Student: The target is an RNA-binding protein from Bacillota: MIRPGSIVRPTAGQDQDRYFVVQSVEGCWVQLSDGRKRKLEHPKRKKLCHIQETGAVLEAAVTTNKQLRKALNSLGFVRTR

The starting antibody Fv, with heavy (HC) and light (LC) chains each numbered sequentially, is: VH: EVQLQQSGPELVKPGASVKISCKASGYTFTDHAMNWVKQSPEKSLEWIGEMNPGTGETTYNQNFKAKATLTVDQSSSTAYMQLKSLTSEDSAVYYCARMGIKIGFLRYLVMDVWGTGTTVTVSS VL: DIQMTQSPASLSASVGATVTITCRTSENVYNLLAWYQQRQGKSPQLLVYAASNLADGVPSRFSGSGSGTQYSLKINSLQSEDVARYYCQHLFIKPYTFGGGTQLEIK

The predicted pose of the binder on its target:
């Protein structure tokens, strides 16, 4: 189940193939942040059906955009195709 | 190197209890939950439960709530599983397994290191 | 509980062949799926996590794929050391159930 802390990738759009953390789940919608363009303070809203889980989960100790960027960088740049 | 060394084989009578140990080395014991798995003689695998030594939280498969008790001793980095009221259906190989691959601030959910296994034989 | 249907239950193939083992789940597990190899008399060992990530030290002839309710483990260029029993497991919601296993033999 996608939940707060889940690491996901959008399947389409400008953010395709980038990693984001789920901050919240509200019905069929999720709030996504990457600590860069989509900072923790201003997450992006996406439909649940337009994201894919990676099986990774962010540790609870991460609370800042810098920590989030560092965590996501450890995944490297991955293209799904 | 991460290792999970389990206690040796047990031959026990019906109705007895057994306590299996799983000694962890090569990592910080409280950073990973410990899981337990039963492998039947028919080779099927069943998840028994999870014990998180960092939080103290324990979760059981409902099928094992009346059978198994999961504990830890942080000072010795050892996880334990007690099985009670043993029957022939409890004869199996039991594994401990570490939960999660931790990379920086990320954790992937998976049993990445398995213990050596403990054979329990309940005599009829 | 999520049911895991693993197929085939057994298979036999020649060295050098490509084989595929399938794991079907009763509901979406969101790529939270692992594959394990258990050689005769040994503990299980992780092959694949999060559906498609190879564990450290696993030969590249192994690969995992799938999404939703259908996942596969593929072994290219089968080797004699690949004789083992293979299991899938979901890690989505507790209990973390396993597939029934697939026994791989060399003919």

Tutor: All structures and binding effects here are computed estimates that only experiments could confirm.

Student: The first round is HC p.Lys102Gln, in CDR-H3. The starting design has no reliable pose, so the lysine has no known contacts. Does this enhance binding?

Tutor: No, it reduces predicted binding. The pose stays uncertain, so contacts offer no explanation.

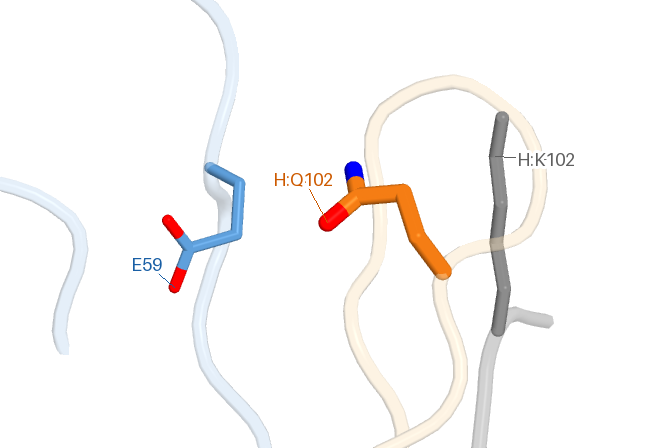
HC p.Lys102Gln near target Glu59, with the old side chain gray, the new one orange and target residues blue. Throughout, dashed lines are the polar contacts of just the one model drawn; some don't hold up in repeat predictions, and the text doesn't count them.

Student: Is binding impaired by HC p.Arg107Gly, in the same unplaced loop?

Tutor: Yes, the prediction is worse, again without a dependable pose. Losing charge or adding flexibility might be responsible.

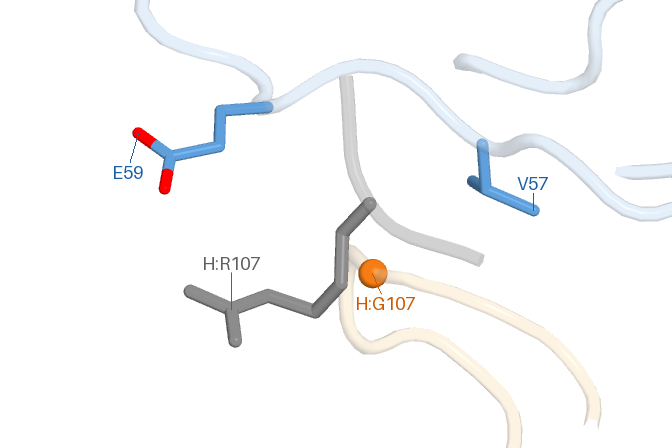
HC p.Arg107Gly with target Val57 and Glu59.

Student: What happens with HC p.Tyr108Leu, where the contacts are equally unknown?

Tutor: Predicted binding deteriorates. No trustworthy pose emerges, and the starting sequence remains the working design.

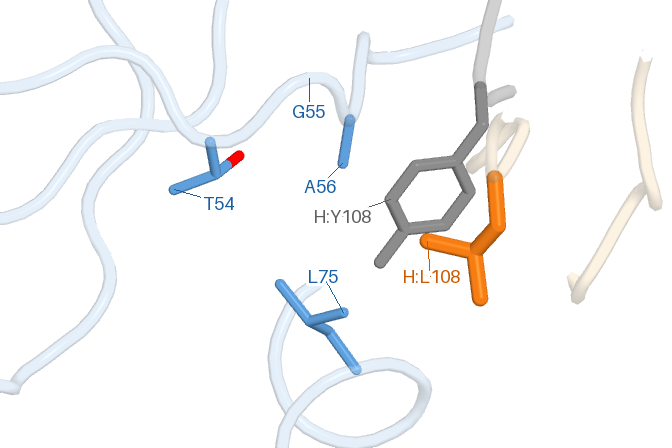
HC p.Tyr108Leu with target Gly55, Ala56 and Leu75.

Student: Does HC p.Phe105Leu + LC p.Tyr30Pro + LC p.Leu91Tyr enhance binding? These lie in CDR-H3, CDR-L1 and CDR-L3, with no established partners.

Tutor: Yes, predicted binding improves greatly, and this becomes the working design. A pose now emerges. HC Leu105 and LC Tyr91 form backbone-to-backbone hydrogen bonds with target Glu59 and Gly55, respectively. LC Tyr91 also rests against that glycine, and LC Pro30 against target Phe77. The loops may now fit the target's exposed backbone, but no single substitution can take the credit.

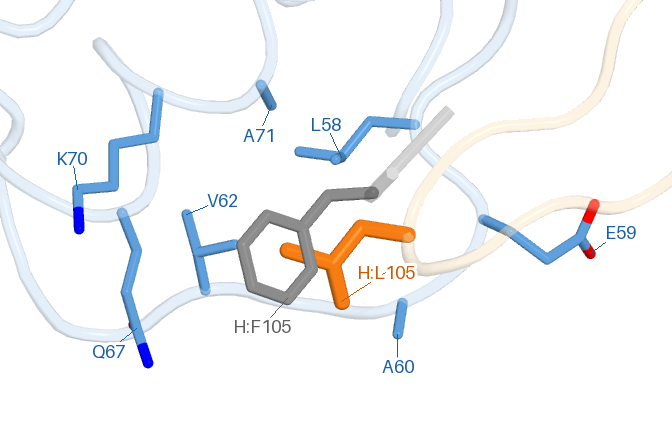
HC p.Phe105Leu with target Leu58, Glu59, Ala60 and Ala71.

Student: HC Leu109 shares a backbone hydrogen bond with target Gly55 and lies against Gly55 and Val57. Is binding impaired by HC p.Leu109Glu?

Tutor: No, it's predicted to be preserved, and the working design stands. Glutamate loses Val57 but keeps both Gly55 interactions, while HC Glu57 gains a hydrogen bond to target Met1's backbone. Position 109 seems to contribute mainly through its backbone.

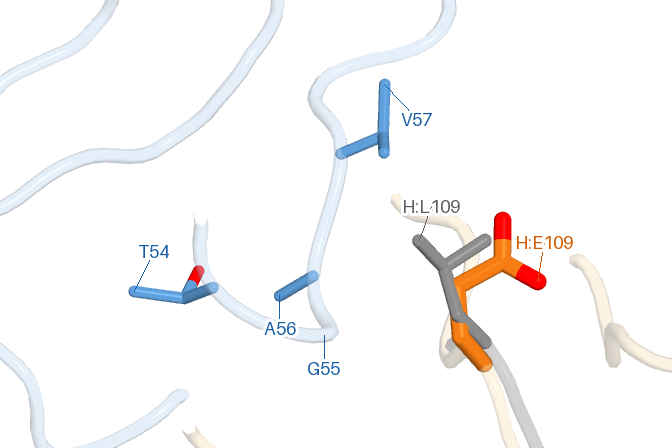
HC p.Leu109Glu with target Gly55 and Val57.

Student: What happens with HC p.Leu106Phe + HC p.Leu109Tyr + LC p.Pro30Ser? The first leucine contacts target Leu58 and Leu75, the second Gly55 and Val57, and the proline Phe77.

Tutor: Predicted binding stays level, so none is kept. The old contacts survive. HC Phe106 also reaches target Ile7 and Ala71, LC Ser30 hydrogen-bonds to target Tyr19, and HC Leu105 gains a backbone bond with target Ala60. More contacts need not mean a better design.

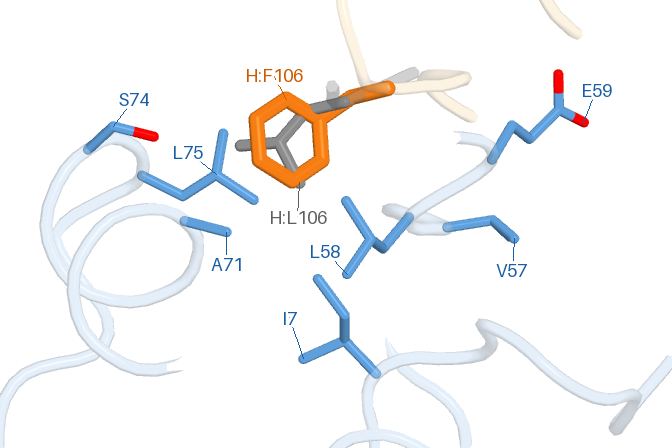
HC p.Leu106Phe with target Ile7, Leu58, Ala71 and Leu75.

Student: HC Arg107 forms a salt bridge with target Glu59 and a backbone bond with Val57. LC Leu32 lies on target Gly55, and LC Lys94 grazes target Met1 and Glu53. Does HC p.Arg107Met + LC p.Leu32Ser + LC p.Lys94Met enhance binding?

Tutor: No, predicted binding falls sharply and the pose becomes unreliable. Methionine cannot form that salt bridge, a plausible cause, though this round cannot separate the three.

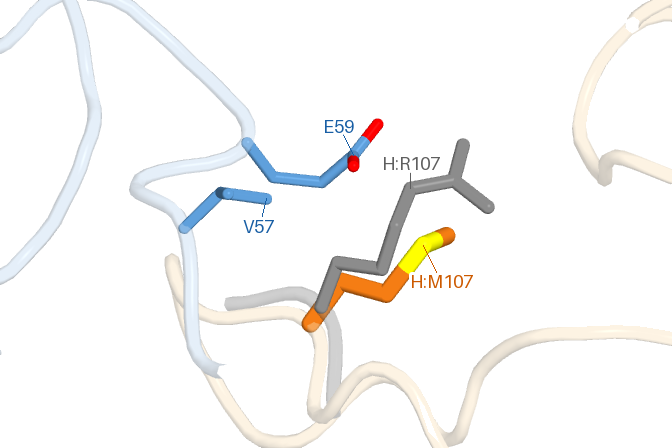
HC p.Arg107Met with target Val57 and Glu59.

Student: LC Glu27, in CDR-L1, forms a salt bridge with target Arg9. Is binding impaired by LC p.Glu27Phe?

Tutor: Yes, in the prediction. Phenylalanine finds no lasting contact, so the charge pair is apparently lost with nothing in return.

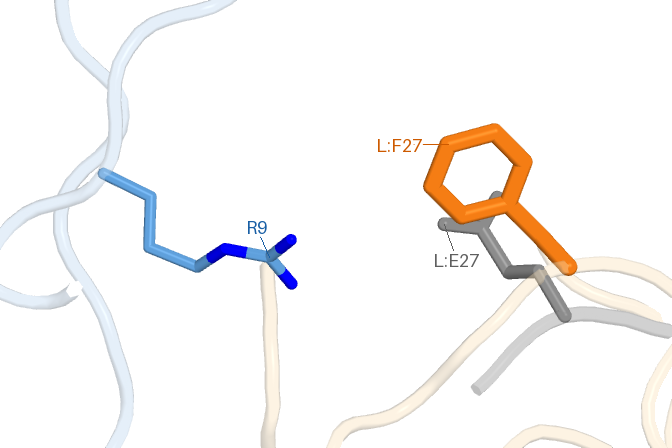
LC p.Glu27Phe with target Arg9.

Student: What happens with LC p.Leu32Ser alone, replacing the leucine against target Gly55?

Tutor: Predicted binding deteriorates, though less than with the triple substitution. Serine only brushes target Gly55 and Phe77, and LC Tyr91 loses its backbone bond to Gly55. Leucine's bulk probably supports that neighboring bond.

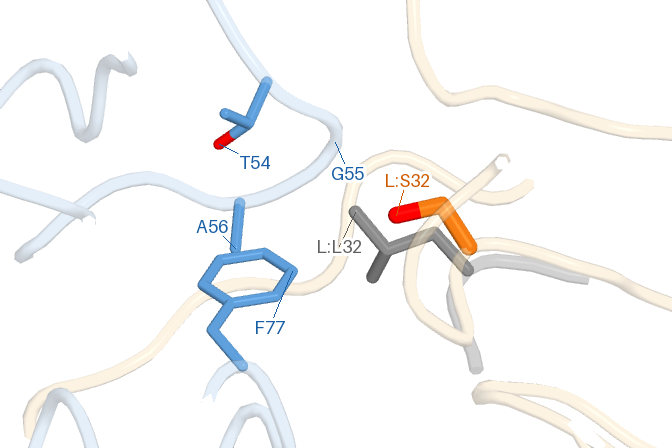
LC p.Leu32Ser with target Gly55, Ala56 and Phe77.

Student: LC Tyr96, in CDR-L3, hardly reaches target Gly55. Does LC p.Tyr96Arg enhance binding?

Tutor: No, predicted binding is essentially unaltered, and tyrosine stays. Arginine's contact is just as marginal, which likely explains the tolerance.

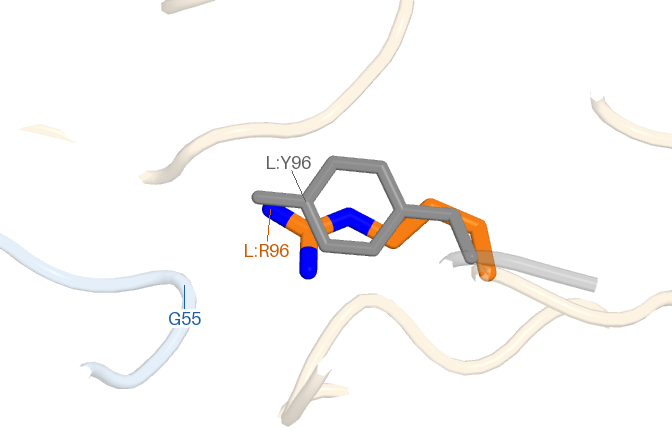
LC p.Tyr96Arg with target Gly55.

Student: HC Met111, in CDR-H3, has no persistent target contact. Is binding impaired by HC p.Met111Ile?

Tutor: Not at all; predicted binding is enhanced, and isoleucine joins the working design. It makes no lasting contact either, so the interface doesn't explain the gain. A branched side chain might steady the loop.

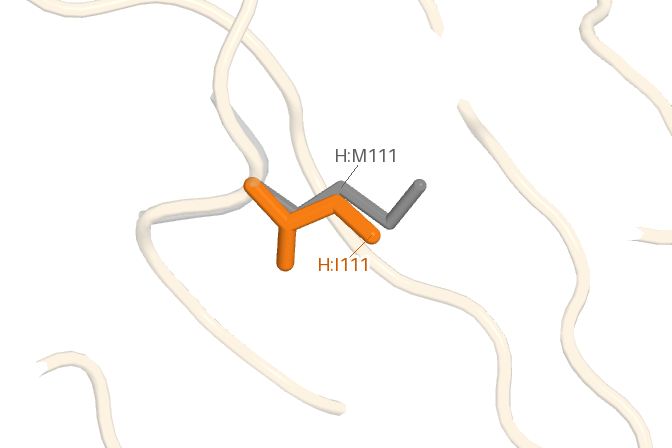
HC p.Met111Ile, with no target residue close enough to draw.

Student: LC Ile93, in CDR-L3, rests on target Gln52. What happens with LC p.Ile93His?

Tutor: Predicted binding deteriorates. Histidine makes no stable contact, and the pose shifts. CDR-H3 picks up target Ile7, Ala56 and Ala71, but HC Leu109 no longer packs against Gly55, and CDR-L1 loses Tyr19 and the Arg9 salt bridge. Isoleucine may help hold the light chain in position.

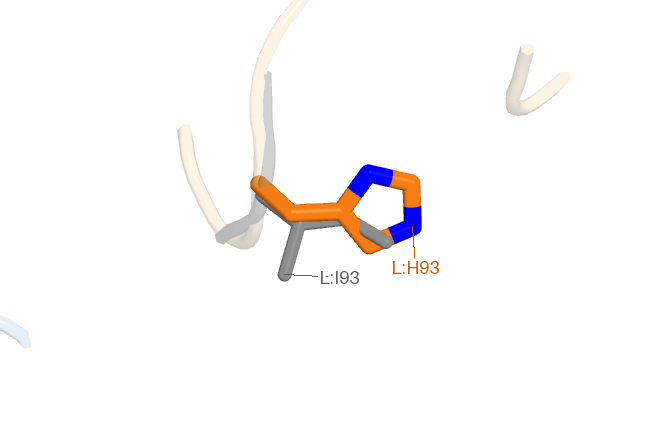
LC p.Ile93His, with the old binder laid onto the new pose and no target residue close enough to draw.

Student: Does HC p.Leu106Ile enhance binding, given leucine's contacts with target Leu58 and Leu75?

Tutor: No, the prediction is about the same, so leucine remains. Isoleucine meets both residues, suggesting this hydrophobic patch accepts either shape.

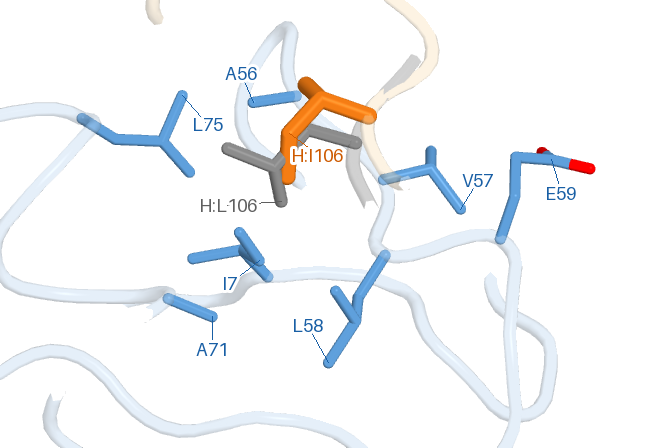
HC p.Leu106Ile with target Leu58 and Leu75.

Student: Is binding impaired by HC p.Leu105Ala + HC p.Leu106Ala + LC p.Asn31Asp? The first leucine bonds to target Glu59's backbone, the second contacts Leu58 and Leu75, and the asparagine skims Leu75 and Gly76.

Tutor: Yes, predicted binding is severely impaired. HC Ala105 keeps its bond and touches target Ala71, but HC Ala106 loses Leu58 and LC Asp31 has no steady partner. The light chain also loses the Arg9 salt bridge and some packing on target Phe77 and Gly55. Reduced hydrophobic coverage, the added charge, or both could be responsible.

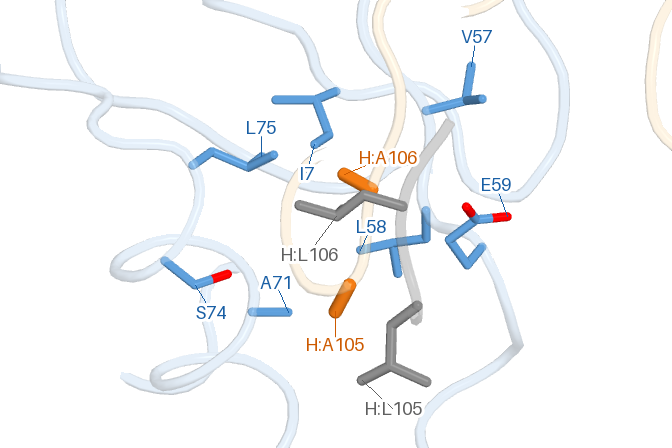
HC p.Leu105Ala + HC p.Leu106Ala with target Leu58, Glu59, Ala71 and Leu75.

Student: HC Tyr108 now contacts target Leu75. What happens with HC p.Tyr108Leu in this background?

Tutor: Predicted binding improves, and leucine enters the working design. It settles against target Ala56 instead, while LC Pro30 gains contact with target Gly76. The smaller side chain may allow a closer fit. The same substitution hurt the starting design, so its benefit seems to depend on the intervening changes.

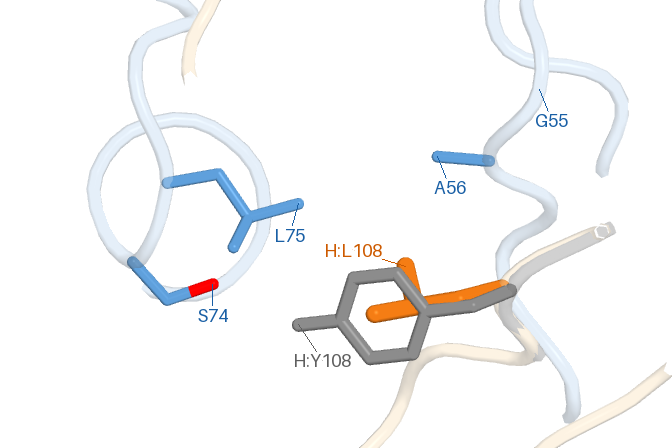
HC p.Tyr108Leu with target Ala56 and Leu75.

Student: LC Pro30 lies against target Tyr19, Gly76 and Phe77, with a backbone bond to Gly76. Does LC p.Pro30Ala enhance binding?

Tutor: No, predicted binding is roughly unaltered, and proline stays. Alanine retains only Phe77. HC Leu105 gains target Ala71, while HC Glu57 loses its bond to target Met1. As the earlier serine variant suggested, proline itself appears dispensable.

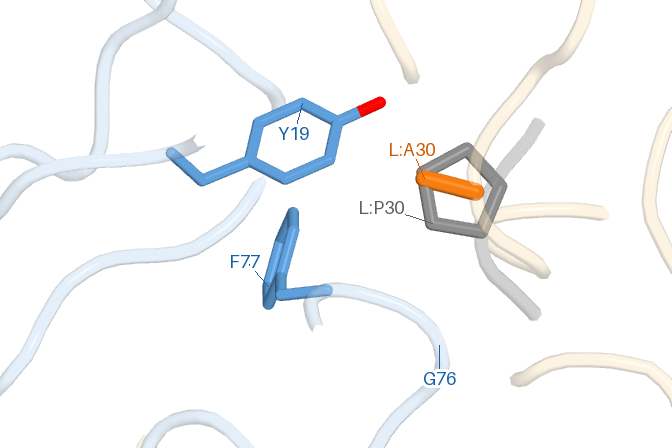
LC p.Pro30Ala with target Tyr19, Gly76 and Phe77.

Student: Which design is best overall?

Tutor: The one carrying HC p.Phe105Leu + HC p.Tyr108Leu + HC p.Met111Ile + LC p.Tyr30Pro + LC p.Leu91Tyr. It has a confidently modelled interface and far better predicted binding than the start: VH: EVQLQQSGPELVKPGASVKISCKASGYTFTDHAMNWVKQSPEKSLEWIGEMNPGTGETTYNQNFKAKATLTVDQSSSTAYMQLKSLTSEDSAVYYCARMGIKIGLLRLLVIDVWGTGTTVTVSS VL: DIQMTQSPASLSASVGATVTITCRTSENVPNLLAWYQQRQGKSPQLLVYAASNLADGVPSRFSGSGSGTQYSLKINSLQSEDVARYYCQHYFIKPYTFGGGTQLEIK

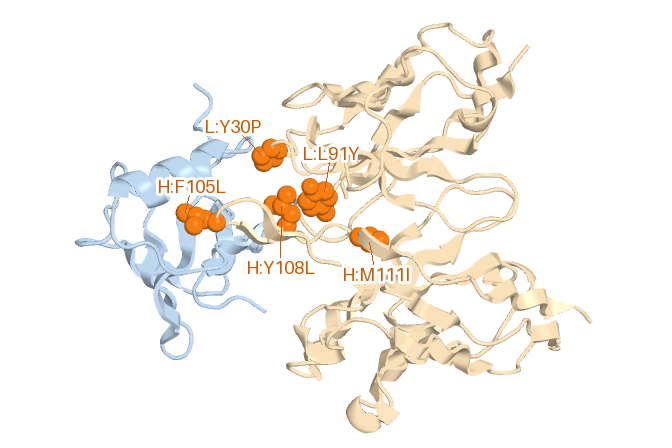
The final complex, with the target pale blue, the binder pale orange and side chains differing from the start as orange spheres.

Student: What does this target want from a binder?

Tutor: The predictions favor backbone pairing along target Gly55 to Glu59: HC Leu109, LC Tyr91 and LC Phe92 with Gly55, HC Arg107 with Val57, and HC Leu105 with Glu59. Around that, they favor a sizeable hydrophobic residue at HC 106 for target Leu58 and Leu75, leucines at HC 108 and LC 32 near target Ala56, and isoleucine at LC 93 for target Gln52. Complementary charges complete the fit, LC Glu27 with target Arg9 and probably HC Arg107 with target Glu59. Away from the target, isoleucine is preferred to methionine at HC 111.

HC 109, LC 30 and LC 96 tolerate the alternatives tried. The predictions argue against removing either salt bridge, shrinking LC Leu32, placing histidine at LC 93, or trimming HC Leu105 and Leu106 to alanine alongside an aspartate at LC 31.